# Nanobody recognition of a peptidase S9 domain

The target is a peptidase S9 prolyl oligopeptidase catalytic domain-containing protein from Microbacterium sp. 18062; the sequence may represent just one domain of it. The site combines a largely hydrophobic helical surface with a short strand and neighboring loops.

Target sequence: MHERLSQNIADGIVAAPLFLGQGIDDEVIPITMQRALDAKLCASGRTVETHEYPGRSHMGVIAQDSPLIDDLFAWADAVAAGAAPGNCGS

Starting nanobody: EVQLVESGGGLVQPGGSLRLSCAASGVTFSDHAMGWFRQAPGKGREFVATHASIFGIYRTNYADSVKGRFTISRDNAGNSVYLQMNSLRAEDTAVYYCLFVPLPGFIISPEDLYWGQGTQVTVSS

A model of the two together, with the target as the first chain:
Amino acid sequence: MHERLSQNIADGIVAAPLFLGQGIDDEVIPITMQRALDAKLCASGRTVETHEYPGRSHMGVIAQDSPLIDDLFAWADAVAAGAAPGNCGS
Amino acid sequence: EVQLVESGGGLVQPGGSLRLSCAASGVTFSDHAMGWFRQAPGKGREFVATHASIFGIYRTNYADSVKGRFTISRDNAGNSVYLQMNSLRAEDTAVYYCLFVPLPGFIISPEDLYWGQGTQVTVSS
């Protein structure tokens, strides 16, 4: 049981965790559309770690001073260590 | 199928230099982030450096402990990222892991994460 759960998370067989990063002021992809996707994924039982970046446009979310790449790398490290990071319902 | 191979590790004296390479195969580079983590014996993995290329714009970031001594770069033709490590110290001793993340969008799954197997760096007298 415990070994199979660890293998499923590590192997990505079922319910693999997801990372979503989005600028709140995105002019290309509206934040309401991304929030609807996040809600749909969470309702389906997916584990999702969502980061919204206040004051950031579509390109602003990848600016040098944006935390997105750092958040992504921290998430990637946690997943590699066998965690399933998520913040659905937060 | 994407694979990453790290190379360039080894034994070096304090104050010395090494250049790590991370070569990716089976991937067409467009928007992506690449970077390095390291793990010393008995310690947690820690971030070292990132290089991201998004819409032809490049950005880099470094952990405070390596700023001014380490430089991350990539070759323009391709599939490799490099970590030039100068002024090495005993505390830089670790296994260094490369991470590659293609960025087709900002929805990322573990299947989009490509880790190398690690290369040992040992800084010792």

All structures and binding outcomes here are computed, not measured. Residues are numbered sequentially along each chain, without an antibody numbering scheme. Each variant is built on and compared with the baseline, the best design so far.

## I108L

After I108L, the binder is predicted to show a large loss in affinity relative to the starting design. In the binder's CDR3 loop, I108 forms a backbone hydrogen bond with target F19 and nestles against F19, L72 and W75. With leucine, no reliable pose emerges. The two side chains are equal in size but branch at different carbons, which suggests that shape matters here.

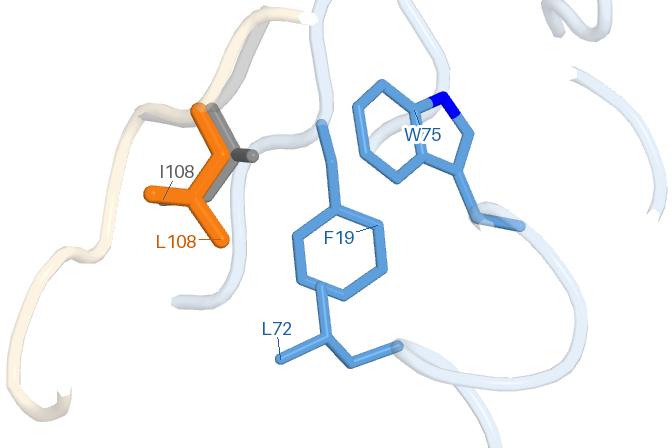
I108L beside target F19, L72 and W75, with the old side chain gray, the new one orange and target residues blue. Dashes in these pictures mark polar contacts in a single prediction; only those that persist from model to model count as bonds in the text.

## H32Y

H32Y makes predicted binding stronger and enters the baseline. Neither side chain at this CDR1 position touches the target consistently. Elsewhere, binder R59 trades target I62 and A63 for contact with I69 and a salt bridge to D70, while binder P110 leaves target A16. The benefit may be indirect, perhaps through loop conformation.

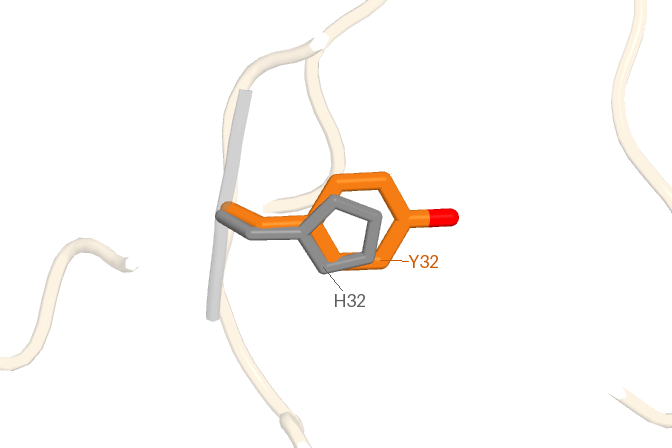
H32Y, with no target residue near enough to be drawn.

## I107W

The I107W variant will presumably bind on par with the baseline, and it is not kept. In CDR3, isoleucine touches target L20, whereas the broader tryptophan also reaches L18 and L37. However, binder F106 loses its packing and backbone hydrogen bond with target G21, and binder R59 loses its salt bridge. These losses may cancel the added hydrophobic contact.

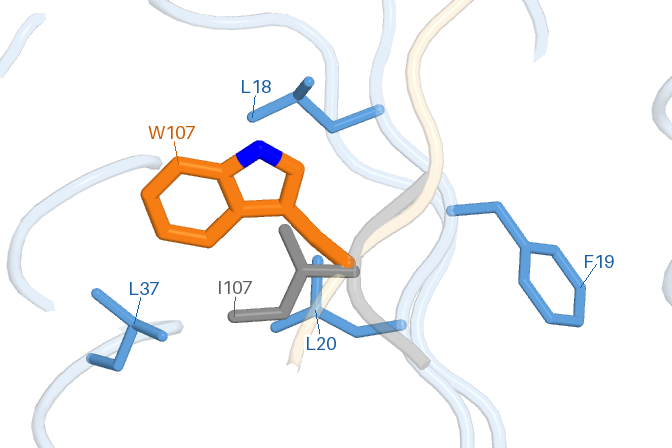
I107W with target L18, F19, L20 and L37.

## F55Y+L113Y

As a variant of the baseline, F55Y+L113Y is predicted to be a much weaker binder. Before the edits, F55 in CDR2 rests on target M59, and L113 in CDR3 lies against target W75 and A76. Afterward, the binder has no dependable placement. One edit adds a hydroxyl and the other a bulky ring, but this variant alone cannot separate their effects.

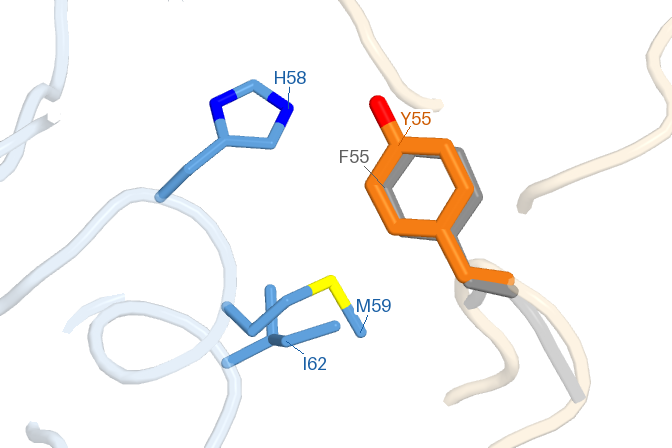
F55Y near target H58, M59 and I62, with the variant overlaid on the earlier design's pose.

## I108L+L113I

I108L+L113I on the target: probable severe impairment. In the baseline, both CDR3 residues meet target W75, and I108 also bonds to the strand; the variant's pose is unresolved. I108L alone has a similar effect on the starting design, so it could explain this result, leaving the role of L113I open.

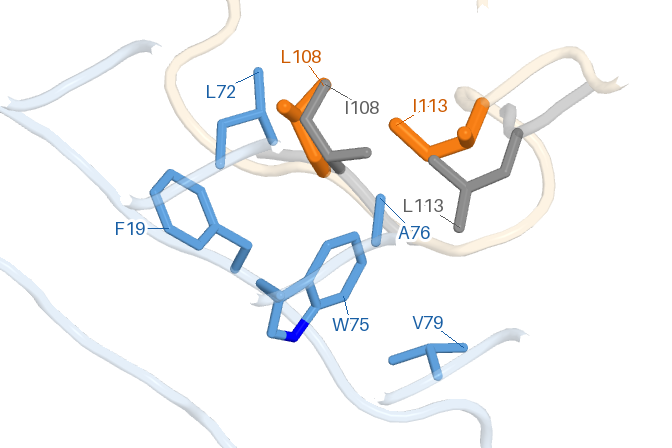
I108L+L113I with target F19, L72, W75, A76 and V79.

## P110I

Owing to P110I, the modelled complex weakens. Proline in CDR3 touches target P17 and V79; isoleucine keeps V79 but exchanges P17 for A16, and binder F55 gains target I62. Since hydrophobic contact persists, the cost may lie in giving up the proline ring, which restricts the loop's backbone.

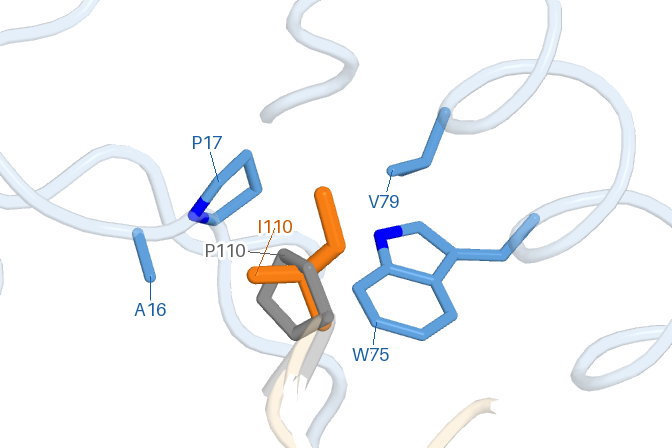
P110I with target A16, P17, W75 and V79.

## G35Y

After G35Y, the binder is expected to show a steep loss in affinity. Glycine at the end of CDR1 only grazes target F73, and the tyrosine variant finds no convincing pose. Binder A33, F37 and T50 already surround F73, so a large ring probably has nowhere to fit.

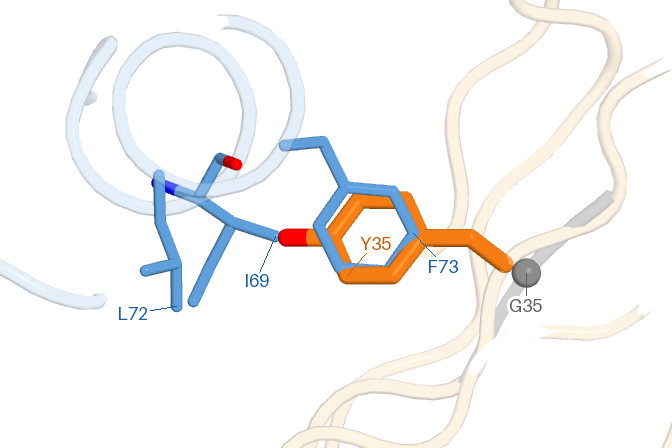
G35Y near target I69, L72 and F73, with the variant overlaid on the earlier design's pose.

## T50L

T50L makes predicted binding far weaker. Threonine at the base of CDR2 fits against target I69 and F73, while leucine leaves the binder's placement uncertain. A greasier residue might seem suited to such partners, but its extra length plausibly crowds the helix.

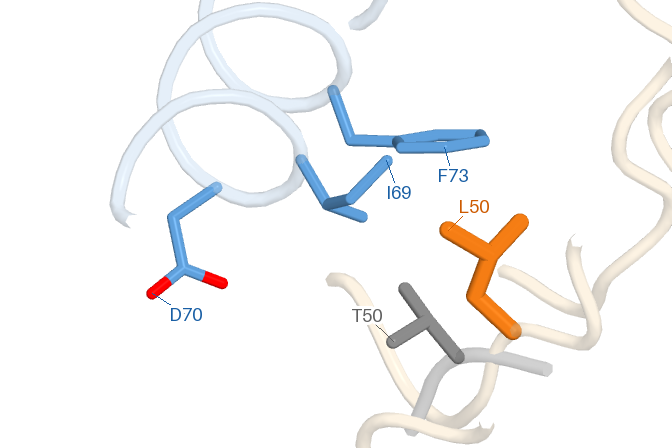
T50L with target I69, D70 and F73.

## I108N

The I108N variant will presumably bind much more weakly than the baseline. Isoleucine's contacts with target F19, L72 and W75 give way to no trustworthy pose. Asparagine would bury a polar amide among nonpolar groups. Like leucine, it also lacks branching at the beta carbon, a feature that favors an extended backbone.

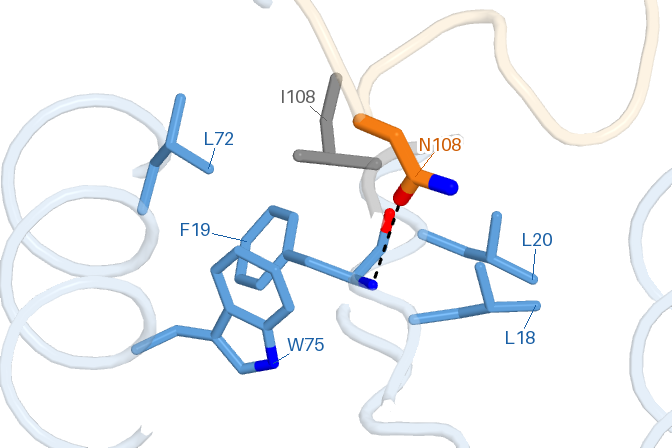
I108N with target L18, F19, L20, L72 and W75.

## P110L+L113I

As a variant of the baseline, P110L+L113I is a weaker binder in the prediction. Binder L110 keeps target P17 and V79 and adds a backbone hydrogen bond to P17, which proline cannot donate. Binder I113 still meets target W75 and A76. Elsewhere, target I69 swaps binder T50 for I54, and target L72 gains binder V101. Lost proline rigidity would fit both this result and P110I, although L113I may contribute.

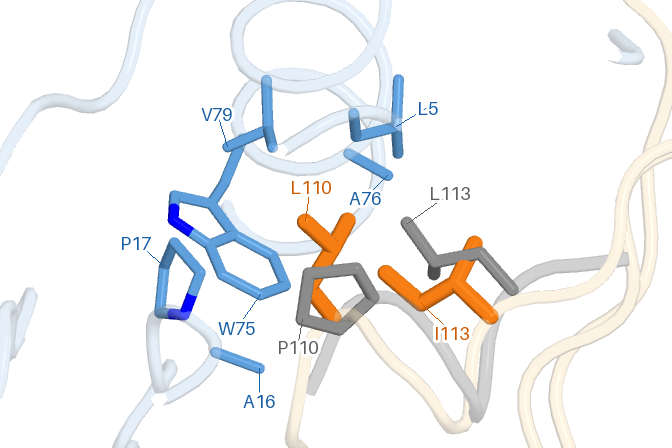
P110L+L113I with target L5, A16, P17, W75, A76 and V79.

## R59L

R59L on the target: probable impairment. Arginine in CDR2 lies along target Q64 and I69 and pairs with the charge of D70. Leucine keeps Q64 and gains I62, but loses I69 and the salt bridge. A long, positively charged side chain seems better suited to this mixed hydrophobic and acidic patch.

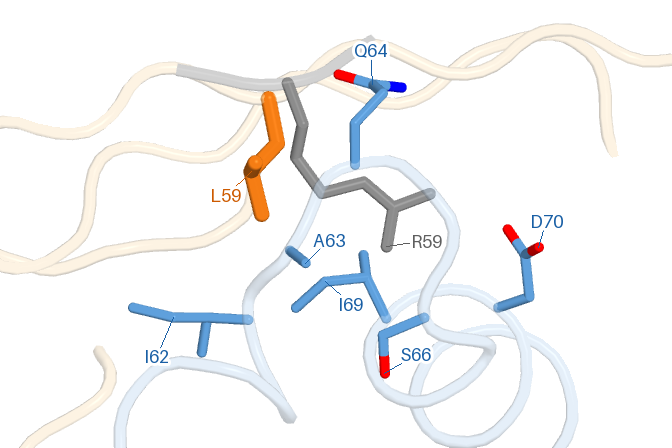
R59L with target I62, A63, Q64, S66, I69 and D70.

## F55I+L113M

Owing to F55I+L113M, the complex is predicted to weaken. Binder I55 still touches target M59, binder M113 still touches target W75 and A76, and binder P110 regains target A16. These contacts do not explain the decline. Either the missing aromatic ring or methionine's flexibility could be responsible.

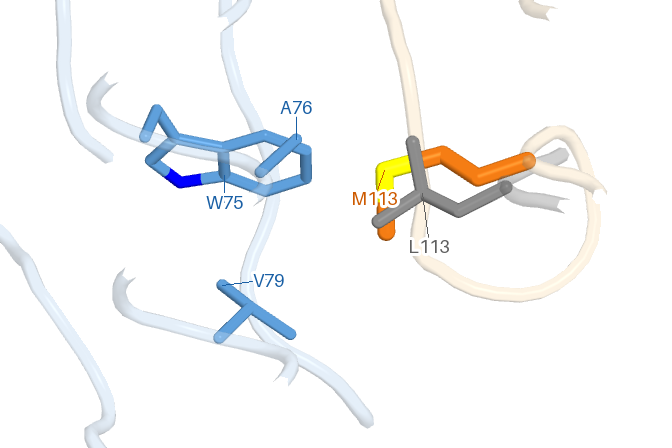
L113M with target W75, A76 and V79.

## F55Y

After F55Y, the binder is predicted to show a gain in affinity, and the edit joins H32Y in the baseline. Tyrosine retains phenylalanine's contact with target M59 and adds I62, while binder L113 gains target V79. Broader packing may account for the gain, which comes despite loss of binder R59's salt bridge. The earlier F55Y+L113Y result now points to L113Y, alone or in combination.

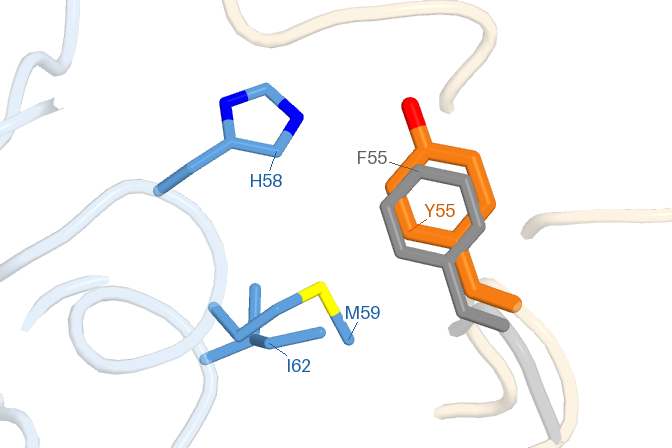
F55Y with target H58, M59 and I62.

## S53Y+I108V

S53Y+I108V makes computed binding stronger, and both edits are carried forward. Position 53 in CDR2 has no lasting target contact before or after. Binder V108 preserves the backbone bond to target F19 and the fit against F19, L72 and W75, plausibly because valine shares isoleucine's beta branch.

Binder Y55 now reaches target H58, binder I57 reaches target I62, and binder R59 recovers its salt bridge to target D70, while binder F47 leaves target F73. Neither edit can be credited separately.

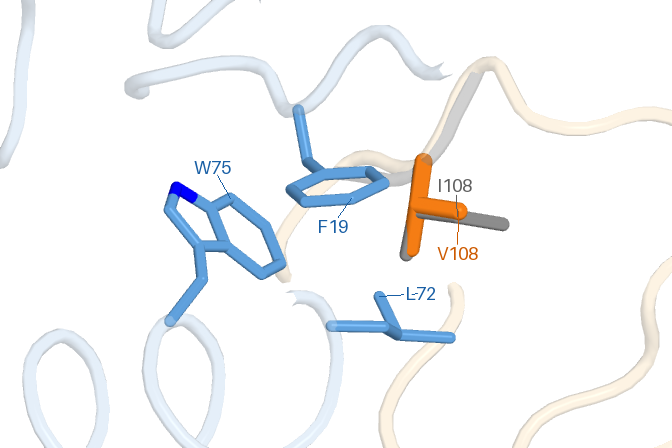
I108V with target F19, L72 and W75.

## R59F+F106V

The R59F+F106V variant will presumably bind far more weakly than the baseline. Binder R59 engages target I69 and D70, while F106 in CDR3 bonds to the backbone of target G21 and touches G21, I62 and L68. With both replaced, no credible pose is found. Removing the charge, shrinking the aromatic side chain, or both could be the cause.

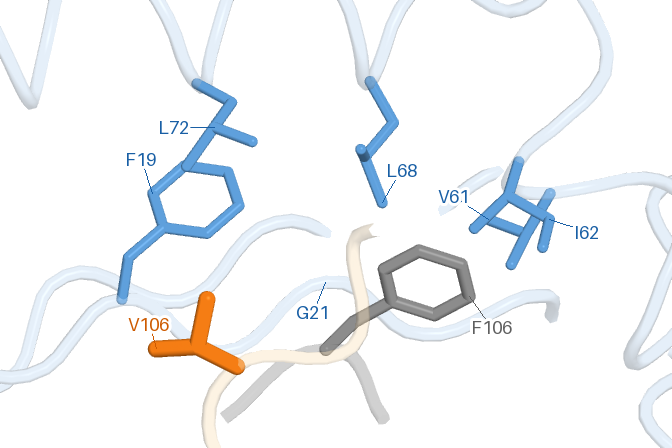
F106V with target F19, G21, V61, I62, L68 and L72.

## M34R

As a variant of the baseline, M34R is expected to be a weaker binder. Both residues at this CDR1 position merely brush target F73. Binder F47 regains F73, and binder R59 exchanges its salt bridge for a hydrogen bond to the backbone of target A63. Position 34 usually faces a nanobody's core, where a charge could disturb the support for the loops.

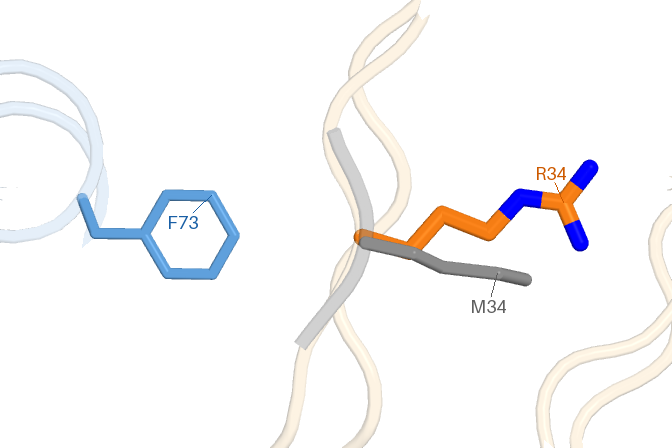
M34R beside target F73.

## The resulting design

The best design carries H32Y+S53Y+F55Y+I108V and is predicted to bind far better than the starting nanobody. In its confidently modelled interface, binder Y55 also forms a hydrogen bond with target H58.

Final sequence: EVQLVESGGGLVQPGGSLRLSCAASGVTFSDYAMGWFRQAPGKGREFVATHAYIYGIYRTNYADSVKGRFTISRDNAGNSVYLQMNSLRAEDTAVYYCLFVPLPGFIVSPEDLYWGQGTQVTVSS

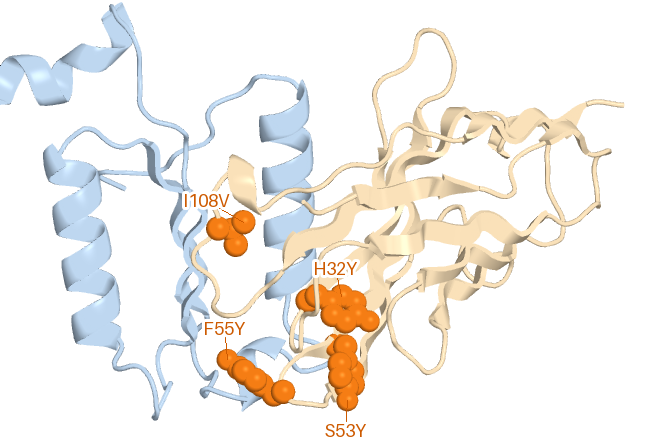
The whole final complex, with the target pale blue, the binder pale orange and side chains that differ from the start as orange spheres.

## What this target wants from a binder

The predictions favor a CDR3 that pairs backbone to backbone with the target's strand at F19 and G21. Binder position 108 suits a beta-branched hydrophobic residue, valine or isoleucine, flanked by phenylalanine at 106 and proline at 110. Leucine at 113 covers target W75 and A76, though no variant tests that position alone. Position 107 accepts tryptophan without benefit.

Against target I69 and F73, the predictions favor compact binder residues: A33, G35 and T50. Binder Y55 supplies a ring and a hydroxyl for the patch at target H58, M59 and I62. Binder R59 and N61 meet target D70, and binder R45 pairs with target D77. Tyrosine at binder position 32 appears to help indirectly, while the contribution of tyrosine at 53 remains unresolved.

On the binder, the predictions argue against bulk at 35 or 50, leucine or asparagine at 108, replacing proline at 110, a hydrophobic residue at 59, arginine at 34 and probably tyrosine at 113.